Student: The target is an RNA-binding S4 domain-containing protein from Sphingomonas. The site mixes exposed hydrophobic side chains with acids and bases, so how does an antibody cover the greasy parts without leaving a buried charge unpaired?

The target sequence is: MSETIRIDKFLWFIRLARTRGLAQDIVAAGRMRVTGRIVERAHTAVRVGDVLTFPMHGRVRVIRVEMIPTRRGPAVEARACYTDLSPAPVPEGDHRDADLNGQA

The starting antibody Fv is: VH: QVQLQESGPGLVKPSETLSLTCTVSGFSVSSYLLHWVRQAPGKGLEWLGVIEIAGKTRYNTPFTSRLTISVDTSKNQFSLKLSSVTAADTAVYYCARFDNGALDHWGQGTLVTVSS VL: EIVLTQSPDFQSVTPKEKVTITCRASQTVKANLHWYQQKPDQSPKLLIKHISQLQSGIPSRFSGSGSGTDFTLTINSLEAEDAATYYCQQDEYGRYTFGQGTKLEIK

Predicted starting complex, target first:
Amino acid sequence: MSETIRIDKFLWFIRLARTRGLAQDIVAAGRMRVTGRIVERAHTAVRVGDVLTFPMHGRVRVIRVEMIPTRRGPAVEARACYTDLSPAPVPEGDHRDADLNGQA
Amino acid sequence: QVQLQESGPGLVKPSETLSLTCTVSGFSVSSYLLHWVRQAPGKGLEWLGVIEIAGKTRYNTPFTSRLTISVDTSKNQFSLKLSSVTAADTAVYYCARFDNGALDHWGQGTLVTVSS
Amino acid sequence: EIVLTQSPDFQSVTPKEKVTITCRASQTVKANLHWYQQKPDQSPKLLIKHISQLQSGIPSRFSGSGSGTDFTLTINSLEAEDAATYYCQQDEYGRYTFGQGTKLEIK
């Protein structure tokens, strides 16, 4: 069987949620998906290869799980656990048409 | 500058263990997922396995009984051992670094020939 | 496991022409499909990650597209230096596989 971790622990261990409470709140909001399925419980299992989609700080975060962490370790360890697939913020350069006579 | 370089014997006898080391610079082996990939002469790329930061490994299914990947953080190296080799294991062996979705840096590769 | 099948296996092309290489997956691949270039006697080099994200230093004549099971690498206005073998690669479920490769030669 594939190794798994609770989604609330995962978010906290990889430092995408600063506290366990925030991780639980993110899940409880009901707007998180794991590989397309809506997540309703903080103990939902996460495994390598899962894609997590959730809103955070006014943006949609999309991440893919690369390894299952065993602790909330240093930031470098946390970053190795996932690949960030989130949509890029609209760059200032995309406003080249948005310099459209000052409307931006 | 990120660099990876494979080293080890270029000739291995059948039934023995193939052993290679990847020496890296420009990053720490303790900070990235690290892979081995091989390429038989005239053939395509074949993924062998990955070692995670905490030392856990994932291996391609055909190699699970023969492959060991390990890391030596004090030397900033990681290694491959493939036991019970045959002529089918003759290949160029590459080490590679995984970063943010893909294998972004590769070693130069080293040919290992399995022959009597 | 996911098998990647590339087409064609080999193509001889004229400089300045458009080249299209396809990669078909045996199962749906979301964003985790990548393309590598391997010139003769060299190690592979990452060209495109996540279907369409061109890597720094790669010429803009390269592009990638696709979704689901069907993916394409396109080289607009082929240059002589593009003679190489091209591989697609997926890593869904933490398992890595490569396509069999497409070799491009310049006429």

Tutor: Much of that problem lies around target Arg64 and Glu66, opposite charges close together. All structures and binding changes here are computed, not measured. Numbering runs sequentially along each chain; binder residues are marked heavy or light, and the others are the target's.

Student: The first candidate is light G94F, in CDR-L3, where the glycine grazes target Val48, Gly49 and Arg64. Is predicted binding better, worse or the same as the start's?

Tutor: Worse, and no reliable binding pose emerges. The loop may lack room for a ring, or need a backbone shape that glycine adopts easily.

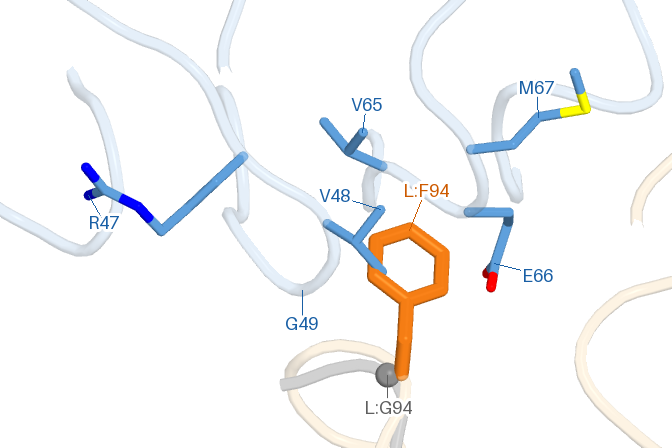
Light G94F is overlaid on the earlier pose near target Val48 and Gly49, with the old residue gray, the new orange and the target's blue. Each close-up shows one of several predicted models, with close polar atoms joined by dashes; some don't hold up in repeat predictions, and the text doesn't count them.

Student: Heavy Phe98 in CDR-H3 rests against target Glu66, while light Asp91 in CDR-L3 makes a salt bridge and a backbone hydrogen bond with Arg64. Suppose heavy F98Q/light D91N were present. Would we expect a poorer binder?

Tutor: Yes, a poorer one, with an uncertain pose. A ring and a charge go together, so neither loss can be blamed alone.

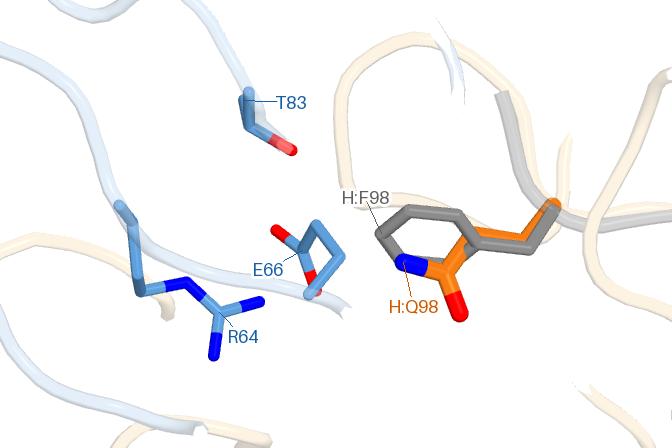
Heavy F98Q is overlaid on the earlier pose near target Arg64, Glu66 and Thr83.

Student: Heavy Asn100 in CDR-H3 only brushes target Thr83 and Asp84. Does heavy N100V improve predicted binding?

Tutor: No, it makes it worse. There is no dependable pose to inspect, but a branched, nonpolar valine may suit those polar neighbors less than an amide does.

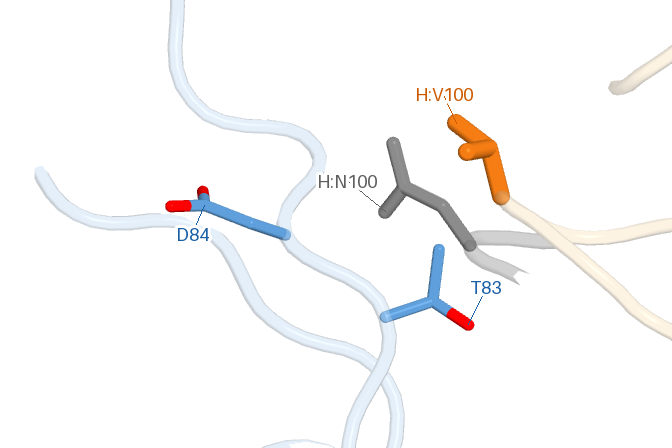
Heavy N100V is shown with target Thr83 and Asp84.

Student: Heavy Arg58 in CDR-H2 hydrogen-bonds to the backbone of target Glu66, the residue heavy Phe98 leans on. Does heavy R58M/F98K give better predicted affinity than the running best has?

Tutor: No, poorer affinity, and the placement is unclear. Methionine's side chain cannot donate that hydrogen bond, and lysine trades a flat ring for a flexible, charged chain. Either could hurt, even with an acid nearby.

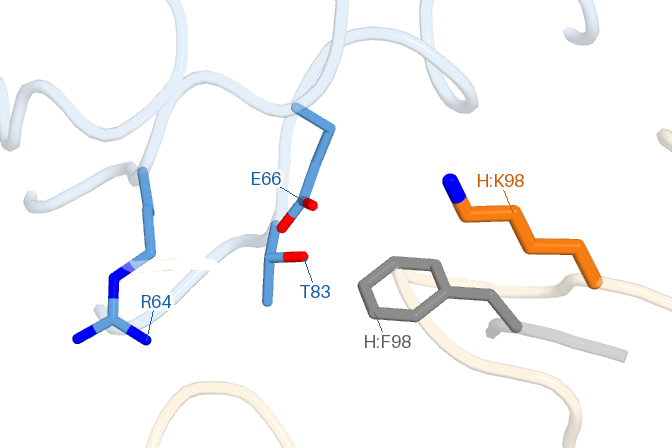
Heavy F98K appears beside target Arg64, Glu66 and Thr83.

Student: Next is heavy N100S with light D91E/Y96E. These alter the faint contact with target Thr83 and Asp84, the salt bridge to Arg64, and a CDR-L3 tyrosine that skims Glu66. Is the prediction better, worse or the same?

Tutor: Worse, without a trustworthy pose. An added acid near target Glu66 might be repelled, though the combined edits leave the cause open.

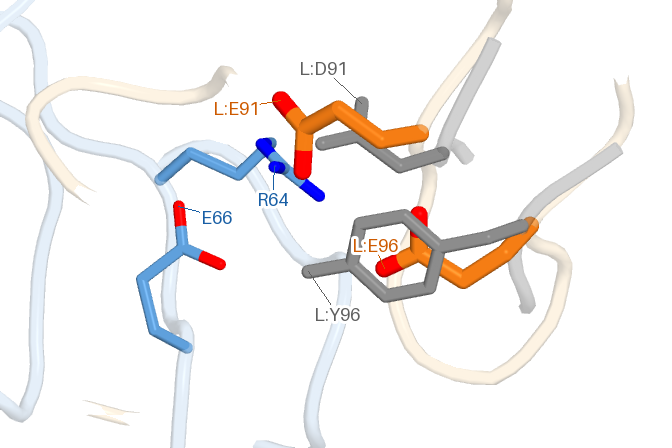
Light D91E/Y96E is overlaid on the earlier pose beside target Arg64 and Glu66.

Student: Suppose heavy F98Y alone were present, altering the ring against target Glu66. Would modelled binding be poorer?

Tutor: Yes, poorer, so the start remains the running best. The pose is unresolved, but tyrosine adds only a hydroxyl, suggesting that this spot lacks either room or a partner for it.

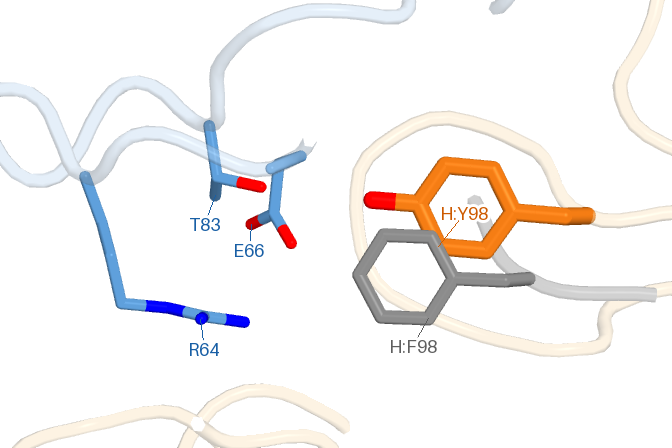
Heavy F98Y is shown near target Arg64, Glu66 and Thr83.

Student: Light Ala31 in CDR-L1 just reaches target Leu85, and light Tyr93 in CDR-L3 brushes Val48 and Gly49. Does light A31Y/Y93N improve predicted binding?

Tutor: Yes, greatly, and this becomes the running best. Light Tyr31 lies against target Val51 and Leu85, while light Asn93 grazes Val48 and Arg64. Light Glu92 gains a backbone hydrogen bond to Arg64, although light Asn32 loses its packing there. The ring probably helps by covering hydrophobic surface beyond alanine's reach, but neither edit is tested alone.

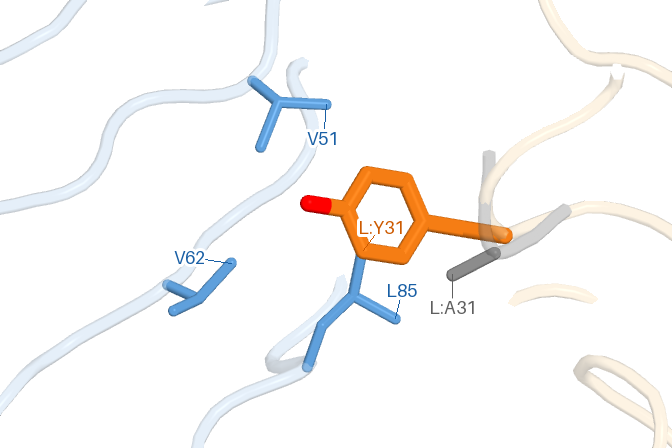
Light A31Y is shown with target Val51, Val62 and Leu85.

Student: Heavy Tyr32 in CDR-H1 has no lasting target contact, and heavy Lys56 in CDR-H2 lies against target Glu3 in a salt bridge. Does heavy Y32N/K56R give better expected affinity than the new running best?

Tutor: No, about equal affinity, so it is not kept. Heavy Arg56 makes the same contacts and heavy Asn32 stays unengaged. Either positive side chain seems to serve target Glu3.

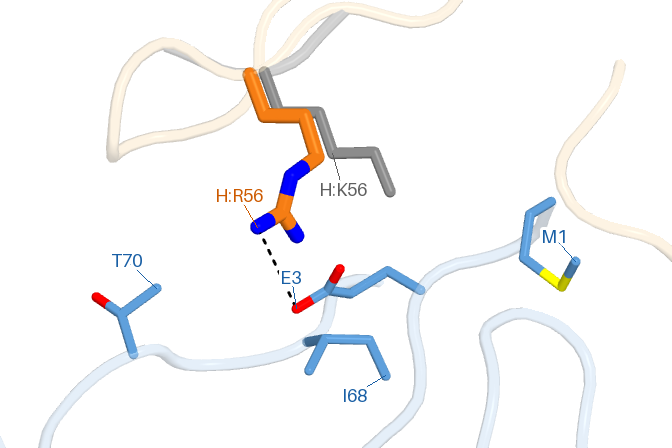
Heavy K56R appears near target Glu3, Ile68 and Thr70.

Student: Light Asn32 in CDR-L1 hydrogen-bonds to target Arg64, and light Glu92 in CDR-L3 has its backbone bond there. Is light N32S/E92N predicted to be better, worse or the same?

Tutor: About the same, and the running best stands. Light Ser32 keeps the hydrogen bond, while light Asn92 only skims target Gly49 and Arg64. Serine's hydroxyl apparently substitutes for the amide, and the lost backbone bond may be minor or offset.

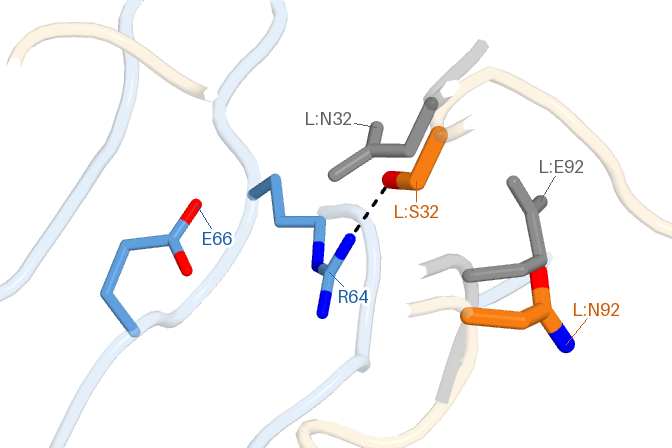
Light N32S/E92N is shown beside target Arg64 and Glu66.

Student: Heavy Ser31 in CDR-H1 grazes target Val76 and Ala80, heavy Phe98 meets Glu66, and light Tyr31 covers Val51 and Leu85. Suppose heavy S31Y/F98H and light Y31F were present. Would predicted binding be poorer?

Tutor: Yes, far poorer, with no credible pose. Crowding at the target helix, a more polar ring against Glu66, or the missing light-chain hydroxyl could each contribute.

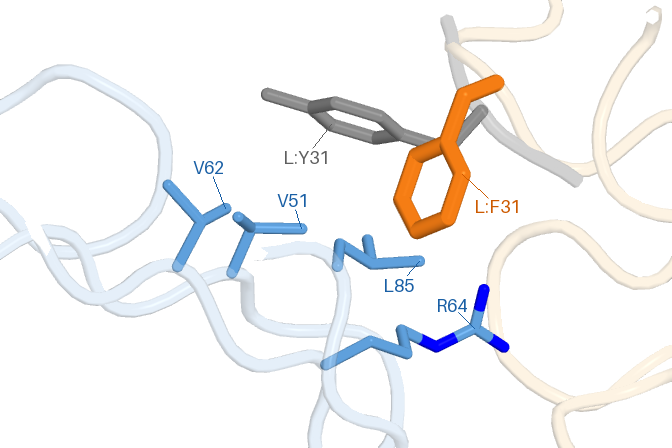
Light Y31F is overlaid on the earlier pose near target Val51, Val62 and Leu85.

Student: Heavy S31M/light G94Q replaces that same serine by target Val76 and Ala80, plus the glycine now brushing Val48 and Arg64. Does it improve modelled binding?

Tutor: No, it makes it far worse, and the binder cannot be placed reliably. Both positions have now been enlarged in different losing candidates, hinting that a faint contact need not mean spare room.

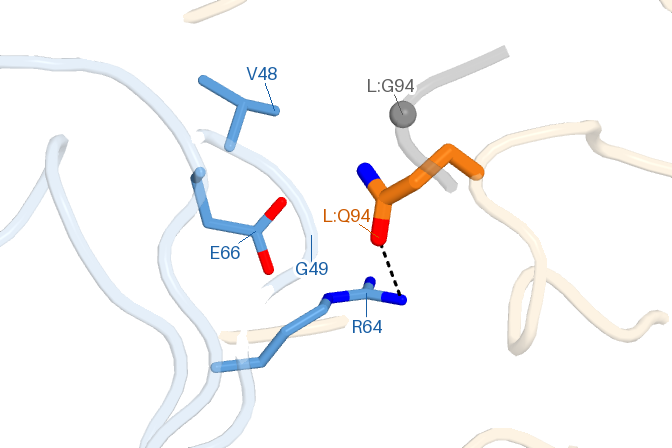
Light G94Q appears with target Val48, Gly49, Arg64 and Glu66.

Student: Heavy Ile53 in CDR-H2 nestles against target Met67, Glu77 and Ala80. Does heavy I53M give better predicted affinity than the running best?

Tutor: No, poorer affinity. Methionine touches the same residues, but heavy Leu33 loses its packing against Ala80. Isoleucine's stiffer, branched shape may seat the neighboring loop better.

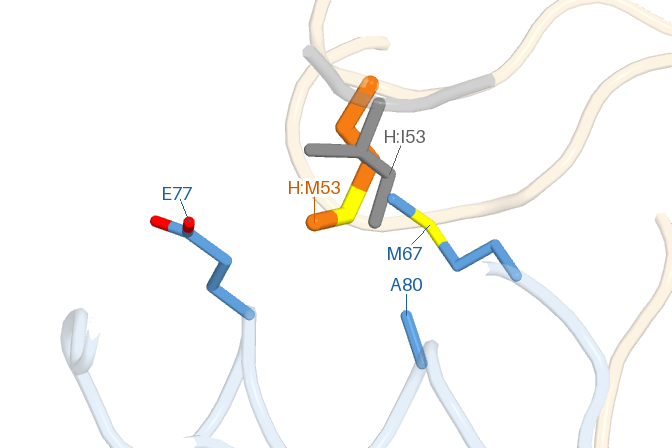
Heavy I53M is shown with target Met67, Glu77 and Ala80.

Student: Light Lys30 in CDR-L1 makes no persistent target contact. Is light K30R better, worse or the same for computed binding?

Tutor: Better, and it is carried forward. Light Arg30 rests against target Thr35. The charge is unchanged, so the gain plausibly comes from arginine's reach and broad guanidinium group.

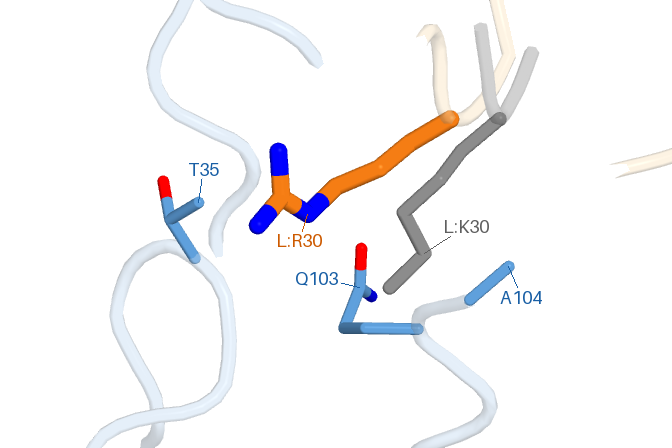
Light K30R appears near target Thr35, Gln103 and Ala104.

Student: Light Asn32 hydrogen-bonds to target Arg64, and light Gln53 in CDR-L2 has no stable contact. Light Asp91 has its salt bridge and backbone bond with Arg64, and sits near Glu66. Suppose light N32S/Q53E/D91T were present. Would we expect a poorer binder?

Tutor: No, a better one, which becomes the running best. Light Ser32 and light Thr91 retain the hydrogen bonds, while light Glu53 stays unengaged. Heavy Ser31 now presses on target Val76, and heavy Asn100 meets Thr83 and hydrogen-bonds to Asp84's backbone. Relieving repulsion from Glu66 may outweigh losing the salt bridge. That is tentative, since the edits come together, and light D91N also removes the charge in a losing candidate, albeit alongside heavy F98Q.

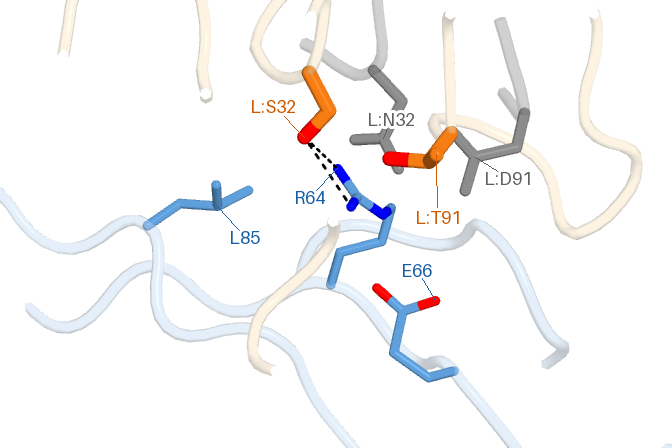
Light N32S/D91T is shown with target Arg64, Glu66 and Leu85.

Student: Heavy Ile53 still contacts target Met67, Glu77 and Ala80, and heavy Gly101 in CDR-H3 makes a backbone hydrogen bond to Thr83. Does heavy I53Y/G101Y improve predicted binding?

Tutor: No, it makes it far worse, leaving no convincing pose. A ring might overfill isoleucine's niche or push CDR-H3 off the target strand.

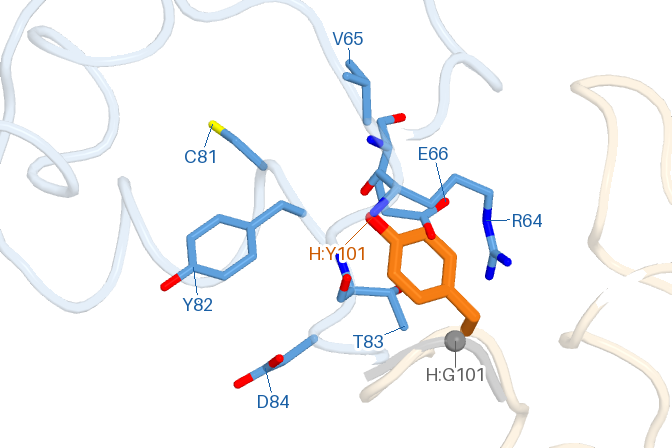
Heavy G101Y is overlaid on the earlier pose near target Glu66, Tyr82 and Thr83.

Student: Which design comes out best overall?

Tutor: The one with light K30R/A31Y/N32S/Q53E/D91T/Y93N and an unchanged heavy chain. It is predicted to bind far better than the start, with a confidently modelled interface.

Its sequence is: VH: QVQLQESGPGLVKPSETLSLTCTVSGFSVSSYLLHWVRQAPGKGLEWLGVIEIAGKTRYNTPFTSRLTISVDTSKNQFSLKLSSVTAADTAVYYCARFDNGALDHWGQGTLVTVSS VL: EIVLTQSPDFQSVTPKEKVTITCRASQTVRYSLHWYQQKPDQSPKLLIKHISELQSGIPSRFSGSGSGTDFTLTINSLEAEDAATYYCQQTENGRYTFGQGTKLEIK

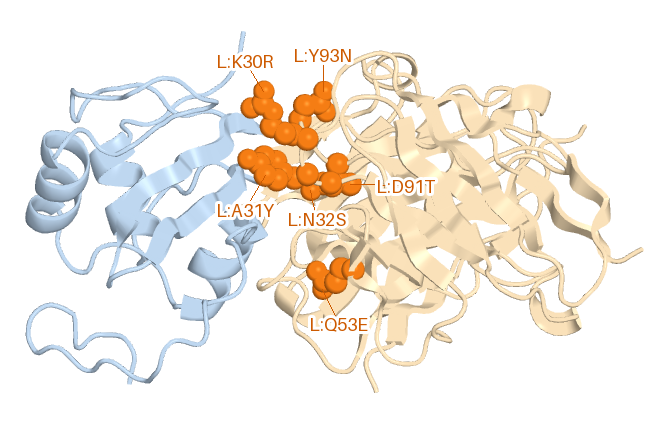
The whole final complex shows the target in pale blue, the binder in pale orange and the side chains that differ from the start as orange spheres.

Student: So what does this target want from a binder?

Tutor: On the light chain, the predictions favor an aromatic cover, light Tyr31, over target Val51, Val62 and Leu85, with light His50 also against Leu85 and a long arginine at light position 30. Around target Arg64 they favor neutral hydrogen bonding from light Ser32 and light Thr91, leaving the salt bridge to light Glu92.

On the heavy chain, they favor well-fitted hydrophobic side chains: heavy Leu33 and heavy Ile53 around target Met67 and Ala80, and heavy Phe98 against Glu66. Polar support comes from a positive residue at heavy position 56 for target Glu3, heavy Arg58 for the Glu66 backbone, and heavy Asn100 and heavy Gly101 along Thr83 and Asp84.

The predictions argue against replacing heavy Phe98 or heavy Ile53, enlarging light Gly94, or putting valine at heavy position 100. Less certainly, because the evidence comes from combined edits, they disfavor bulk at heavy positions 31 and 101 and acids close to target Glu66.